Ranking minibinder variants against a bacterial DUF6998 protein

An arginine, long and positively charged, stands in a loop of the target, a bacterial DUF6998 domain-containing protein. The site around it is built from strands and loops, and mixes polar side chains with a proline and isoleucines. The design facing it is an 84-residue minibinder that meets the target with two helices.

Target sequence: MKLETYTTLELVRAYGEIQKELKSREVIRSKNVVGDLGEYIAINYYNKTPNLPNLQAAPTGTQNIDAISRNGDRYSIKSTTGNVTGVFYGLPNYNSDEKPIQKFEYVIIVKFGNNIDLEKIYELNWDQFLSMKKWHKRMQAWNLPVNNKLPLNSTIIFDSDKDTNFNF

Starting design: MTAQEIDDKFWEAQQKELKKYYKAFKKLKKGESFEMKLPKHEKPVKFGKKGPKKGKSILVNGMAEMLRLLRKELDKELKKLKKQ

Predicted starting complex, target first:
Amino acid sequence: MKLETYTTLELVRAYGEIQKELKSREVIRSKNVVGDLGEYIAINYYNKTPNLPNLQAAPTGTQNIDAISRNGDRYSIKSTTGNVTGVFYGLPNYNSDEKPIQKFEYVIIVKFGNNIDLEKIYELNWDQFLSMKKWHKRMQAWNLPVNNKLPLNSTIIFDSDKDTNFNF
Amino acid sequence: MTAQEIDDKFWEAQQKELKKYYKAFKKLKKGESFEMKLPKHEKPVKFGKKGPKKGKSILVNGMAEMLRLLRKELDKELKKLKKQ
């Protein structure tokens, strides 16, 4: 298979179908690449969309911060195929009286369908993040629900039902 | 010069300053700081490994601070352009 003749979008779609088939055969259990893909898509979408700030990836391994805008705003980028994001570390526990120190100005949530097809991109500012966060008991950290309340407490940056021309 | 042309030159300047920051930051020992003279800033700006225990946060927070300072100068230039 000559992969270099495929567009990025074709490769992502094919990868999704391969993962779905291997998952149905119980060979694999997770979608480990989803986070890296979501970061790539979010940064590319912001950089190609008028009136959105340009983003550049932060150094790998930075806690809570995945990108920085040209305006100096710090972005955390979370991706999911399900109904919750991964966790945010370094914030006070649910029973702490300590006020959280702001770690980032925005969160981007990249929602994929089960075939790793891009469905929506949401943006929350810090206050929206604080209002929406939920305590994850097992991880002992905060995450965000991805449910029908999210559109009411965020900005929808991309919606596949309305914008069918995005290529990355 | 148009607003878009000012914005494009500003992006290039930001990347130049970020390269200087990375080079200086990589040379720092723990607890050290350094100063940079940013475009259109009269006083040097201090950066360094003085923040939280997670070292990469210090690097990224400094990047964000630098970009915010440079953004303030862009906003001033764009205001001048609108007023002619």

Every structure and outcome here is a computed prediction, and none has been tested by experiment.

That arginine is the target's R70. In the starting design, binder helix 1 meets it with D7, W11 and Q14. Binder helix 2 runs from the target's P59 loop, across I65 and I68, to N71, G72 and R74. Each variant makes one mutation in the binder and is compared with the running best, which at first is the starting design.

Q: What does Q15R, in helix 1, do to the design?

A: It ranks lower, and Q15 stays. The glutamine only grazes the target's Q56, and with arginine there the binder cannot be placed on the target with confidence. A longer, charged side chain may fit poorly, but so faint a contact does little to explain the result.

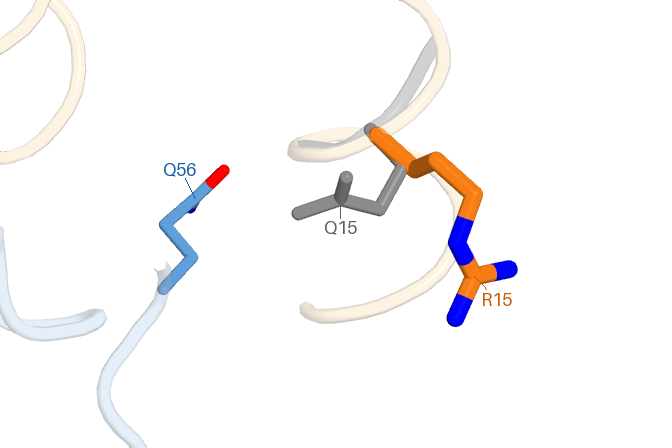
Q15R near target Q56, laid onto the earlier design's pose, with the old side chain in gray, the new one in orange and the target in blue. Dashes in these pictures mark polar contacts in a single prediction; the discussion ignores those that don't recur across predictions.

Q: How does L59I, in helix 2, compare?

A: This variant is predicted to bind worse and is set aside. Binder L59 brushes the target's P59, while the isoleucine variant has no reliable predicted position. Isoleucine branches next to the backbone and generally suits a helix less well than leucine, so the cost may lie within the binder.

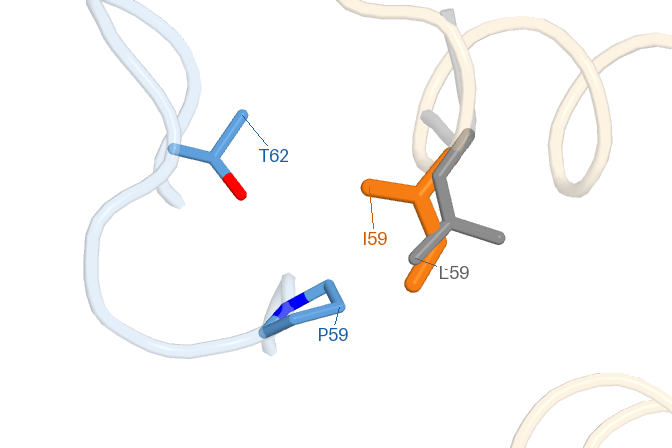
L59I beside target P59 and T62.

Q: What follows from R71E, a charge reversal in helix 2?

A: The design ranks far lower, so R71 is kept. The binder's arginine rests against the target's N71, and with glutamate the arrangement of the complex becomes uncertain. An acid might seem a natural partner for the nearby target R70, but the shorter side chain may be a poor substitute for arginine's reach.

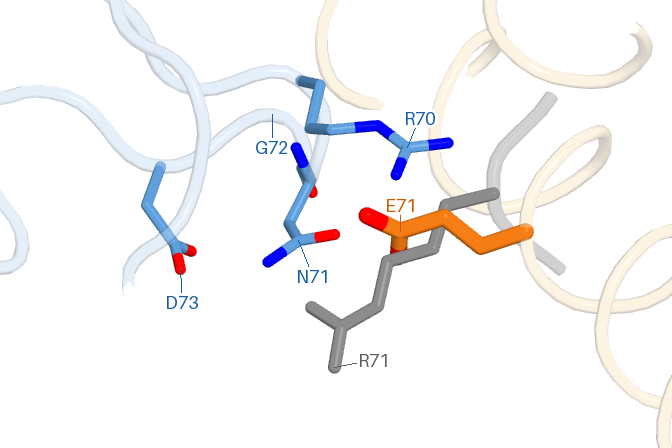
R71E laid onto the earlier design's pose, with target R70, N71, G72 and D73.

Q: Where does F10I, in helix 1, rank?

A: It ranks higher and becomes the running best. Binder F10 only skims the target's R70, and I10 makes no lasting contact with the target. The changes appear elsewhere. Binder W11 now lies against target N54 and S69, and binder Q15 gains a backbone hydrogen bond with target Q56. In exchange, binder Q14 loses its hydrogen bond to the backbone of target R70, and binder M63 and R71 stop packing against target I68 and N71, respectively. Removing the bulky ring may let helix 1 settle differently.

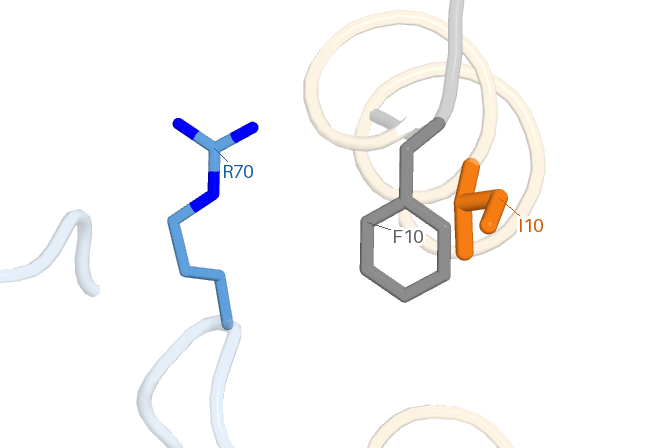
F10I next to target R70.

Q: With I10 in place, what is the effect of R71F?

A: Predicted binding is far worse, and the mutation is dropped. In the running best, binder R71 hydrogen bonds to the target's N71, although it lies near the like charge of target R70. The phenylalanine variant yields no dependable model of the complex. A ring removes the repulsion but cannot make the hydrogen bond, which suggests that this spot prefers a polar side chain.

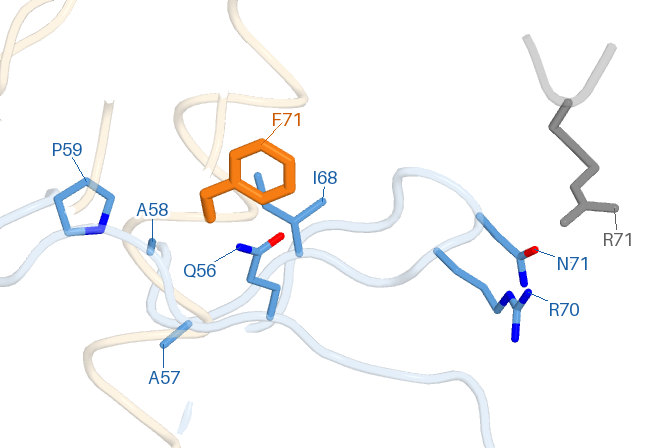
R71F laid onto the earlier design's pose, with target residues including I68, R70 and N71.

Q: How does the design respond to A64N, in helix 2?

A: It ranks far lower, leaving A64 in place. The alanine's methyl group sits against I68 and R74 in the target's strands. With asparagine, the binder finds no well-defined position. The likely reason is that the helix lies too close to the target here to admit a larger, polar group.

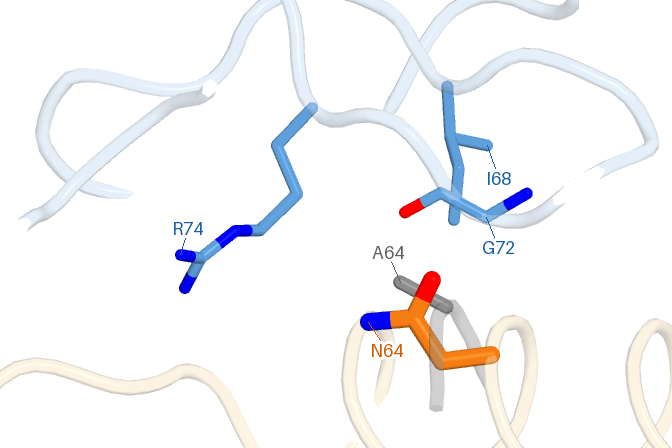
A64N facing target I68, G72 and R74.

Q: What happens with K56E, also in helix 2?

A: The variant is predicted to bind far worse, and the running best is unchanged. Binder K56 donates a hydrogen bond to the backbone of the target's T60. Glutamate cannot donate that bond, and the variant's placement is uncertain. A negative charge may be unwelcome beside the loop's backbone oxygens.

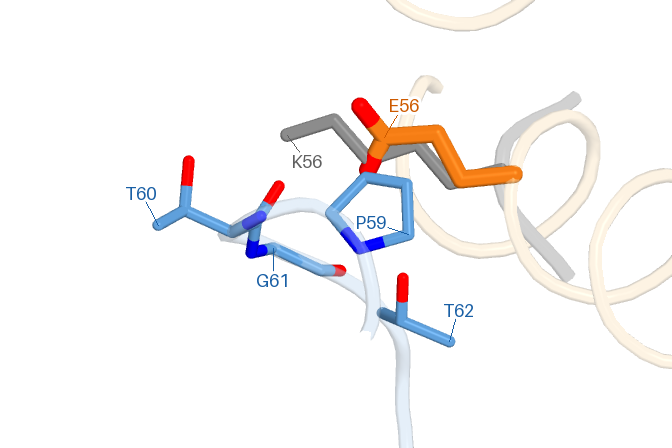
K56E at the target loop of P59, T60, G61 and T62.

Q: How does N61L, in helix 2, fare?

A: It ranks far below the running best and is discarded. Binder N61 hydrogen bonds to the target's R74, and no trustworthy complex emerges once it is replaced. Leucine is similar in size but has no oxygen to offer the arginine, so the missing polar partner is a plausible cause.

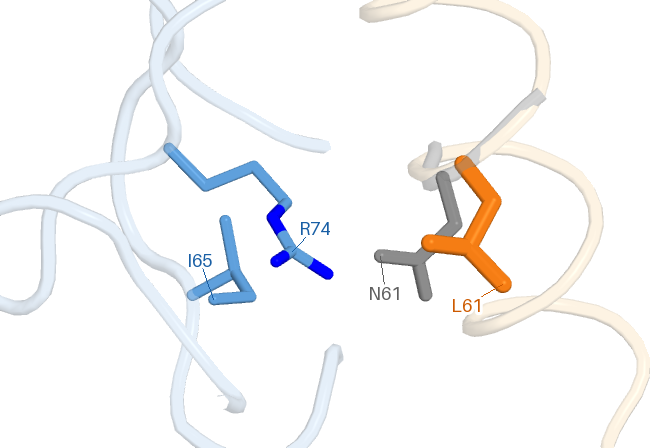
N61L with target I65 and R74.

Q: What comes of D7T, in helix 1?

A: The ranking is far lower, so D7 remains. The aspartate holds the target's R70 through a salt bridge and a backbone hydrogen bond. Threonine is uncharged and cannot form the salt bridge, and the prediction no longer settles on a position for the binder. This points to the charge pair as an anchor for helix 1.

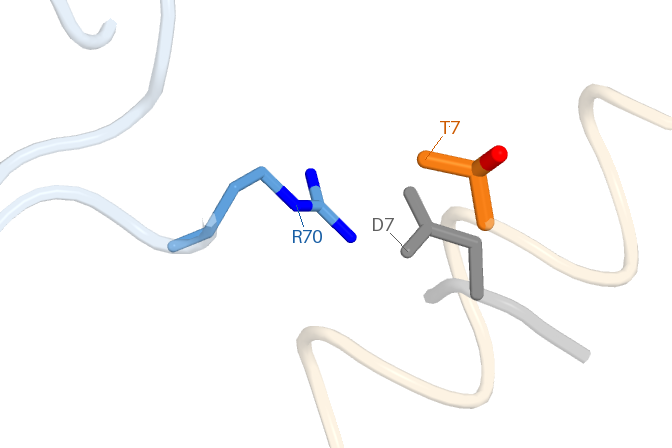
D7T beside target R70, laid onto the earlier design's pose.

Q: What does K56L do in helix 2?

A: It is predicted to bind far better, and joins F10I in the running best. The lysine's hydrogen bond to the backbone of target T60 gives way to leucine packing against target P59, G61 and T62. Elsewhere, binder K19 and R71 gain packing with target Q56 and N71, respectively, and binder R68 forms a salt bridge with target E105. Binder W11 loses contact with target S69, as does binder V60 with target A58.

Proline and glycine offer a surface that a nonpolar side chain can cover. Taken with K56E, this suggests that the loop favors hydrophobic packing, accepts a hydrogen bond donor and is poorly served by an acid.

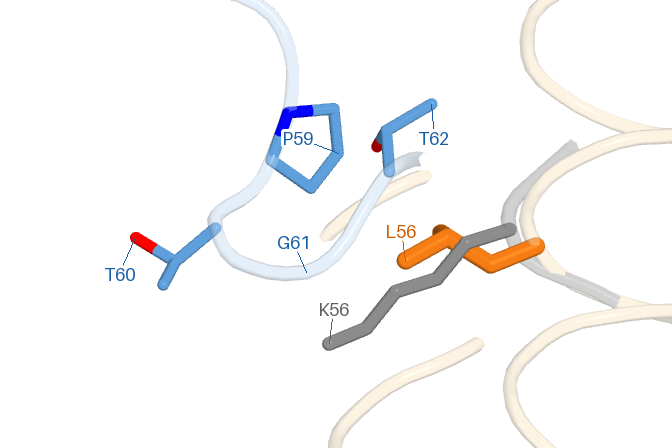
K56L at the target loop of P59, T60, G61 and T62.

Q: How does R68H, in helix 2, compare with this running best?

A: It ranks far lower and is not kept. Binder R68 lies against the target's G72, hydrogen bonds to its backbone and pairs with target E105, despite the like charge of target R74 nearby. Histidine makes only glancing contact with target N71 and G72, probably because it is shorter and mostly uncharged. Binder W11 and V60 pick up some packing, while binder K19 and L56 lose their contacts with target Q56 and T62, respectively.

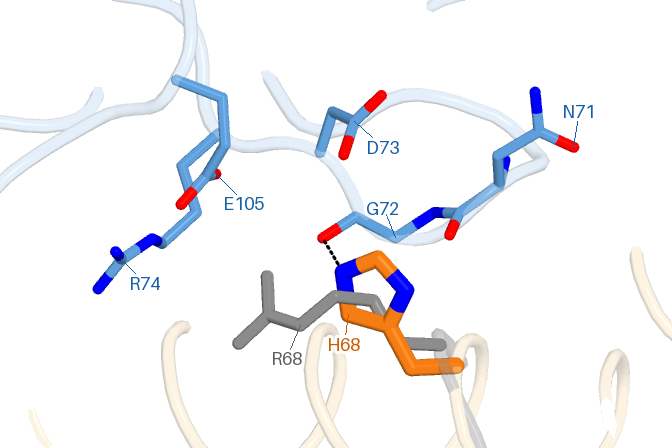
R68H among target N71, G72, D73, R74 and E105.

Q: What is the outcome of R71D?

A: Binding is predicted to be worse, and arginine stays. Aspartate still sits against the target's N71 and removes the like-charge pairing with target R70, but the hydrogen bond to N71 is gone. Binder D8 also loses a salt bridge with target R70, while binder K26 gains a hydrogen bond to the backbone of target T60. Glutamate, phenylalanine and aspartate, each tried on a different running best, all rank below arginine. Its reach and hydrogen bonding seem to outweigh the repulsion.

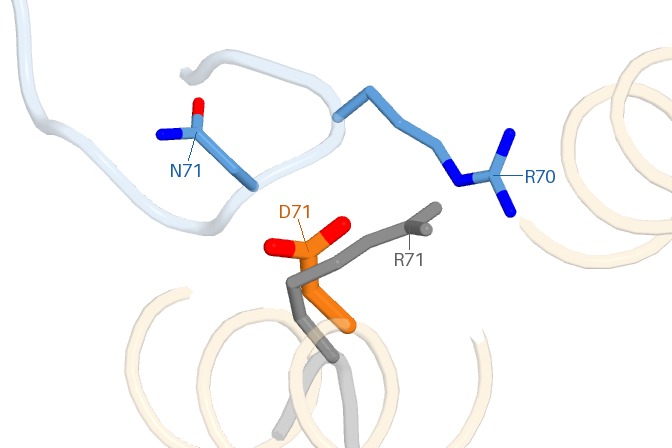
R71D beside target R70 and N71.

Q: Where does K19Y, in helix 1, leave the design?

A: It ranks far lower, so K19 is retained. The lysine lies along the target's Q56, which tyrosine hardly reaches. Binder W11 gains contact with target L55, but binder D7 loses its backbone hydrogen bond with target R70. Binder R71 no longer sits near that arginine or hydrogen bonds to target N71. The ring may shift the binder as a whole, since the local change seems too small to explain so large a drop.

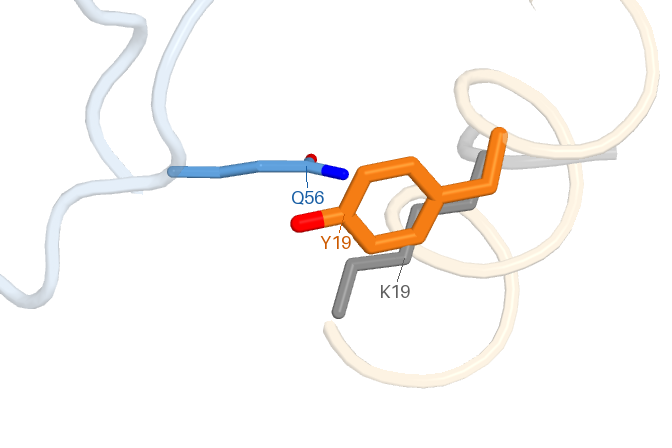
K19Y near target Q56.

Q: What about L18T, one position earlier?

A: This variant ranks higher and is carried forward. Threonine rests against the target's Q56 as leucine did, and binder K19 loses its packing with that residue. A smaller, polar side chain may be a better neighbor for glutamine, but no new contact accounts for the gain.

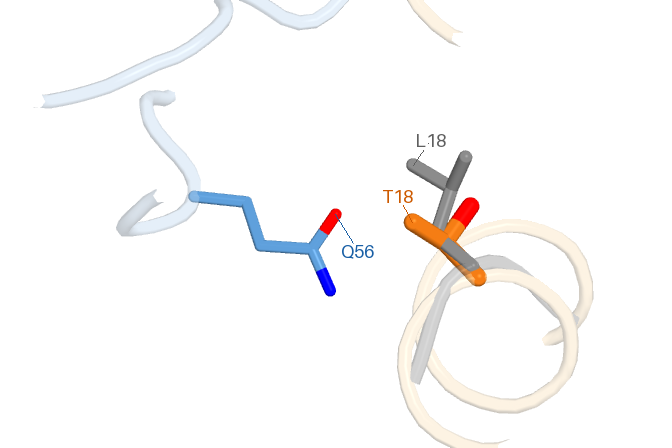
L18T near target Q56.

Q: How does A64M, in helix 2, turn out?

A: It is predicted to bind far worse, and alanine stays. Binder A64 fits against target I68 and R74, whereas the methionine variant cannot be positioned reliably. Polar asparagine and nonpolar methionine both rank far lower here, which suggests that size is the obstacle.

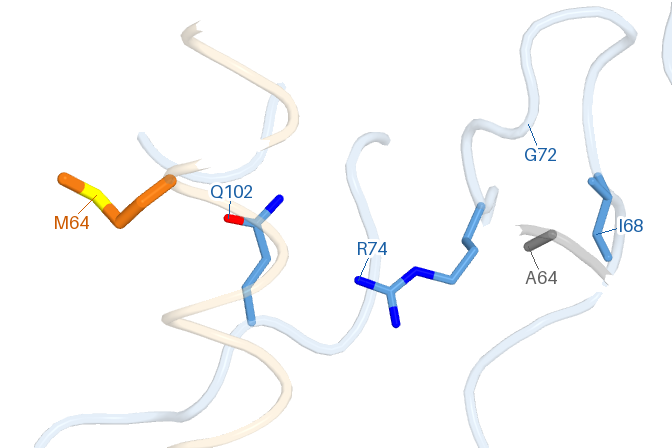
A64M laid onto the earlier design's pose, with target I68, G72, R74 and Q102.

The best design overall carries F10I, L18T and K56L. It ranks far higher than the start, and its interface is predicted with confidence.

Final design: MTAQEIDDKIWEAQQKETKKYYKAFKKLKKGESFEMKLPKHEKPVKFGKKGPKKGLSILVNGMAEMLRLLRKELDKELKKLKKQ

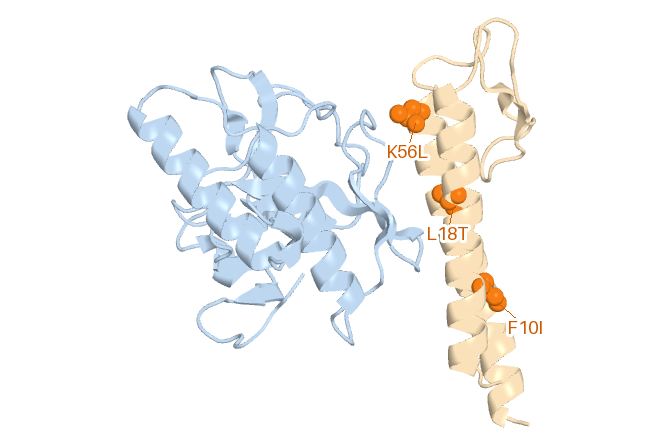
The whole final complex, with the target in pale blue, the binder in pale orange and the side chains that differ from the start as orange spheres.

On helix 1, the predictions favor acidic side chains facing the target's R70. Binder D7 and D8 both form salt bridges with it, and binder W11 covers target N54, Q56 and R70. Near target Q56, the preferred binder residues are glutamine over arginine at 15, threonine over leucine at 18, and lysine over tyrosine at 19. Isoleucine is preferred to phenylalanine at 10. Binder Y22 and K26 reach target P59 and T60, though, like D8 and W11, they are not varied here.

On helix 2, the predictions favor nonpolar packing at the target's P59 loop, supplied by leucine at 56 alongside the unvaried binder V60. They also favor a hydrogen bond partner for target R74 at binder position 61, a side chain as small as alanine at 64, and long arginines at 68 and 71 to meet target G72 and N71. They weigh against losing the acid at 7, placing an acid at 56 or 71, making 61 or 71 nonpolar, adding bulk at 64, and shortening the side chain at 68.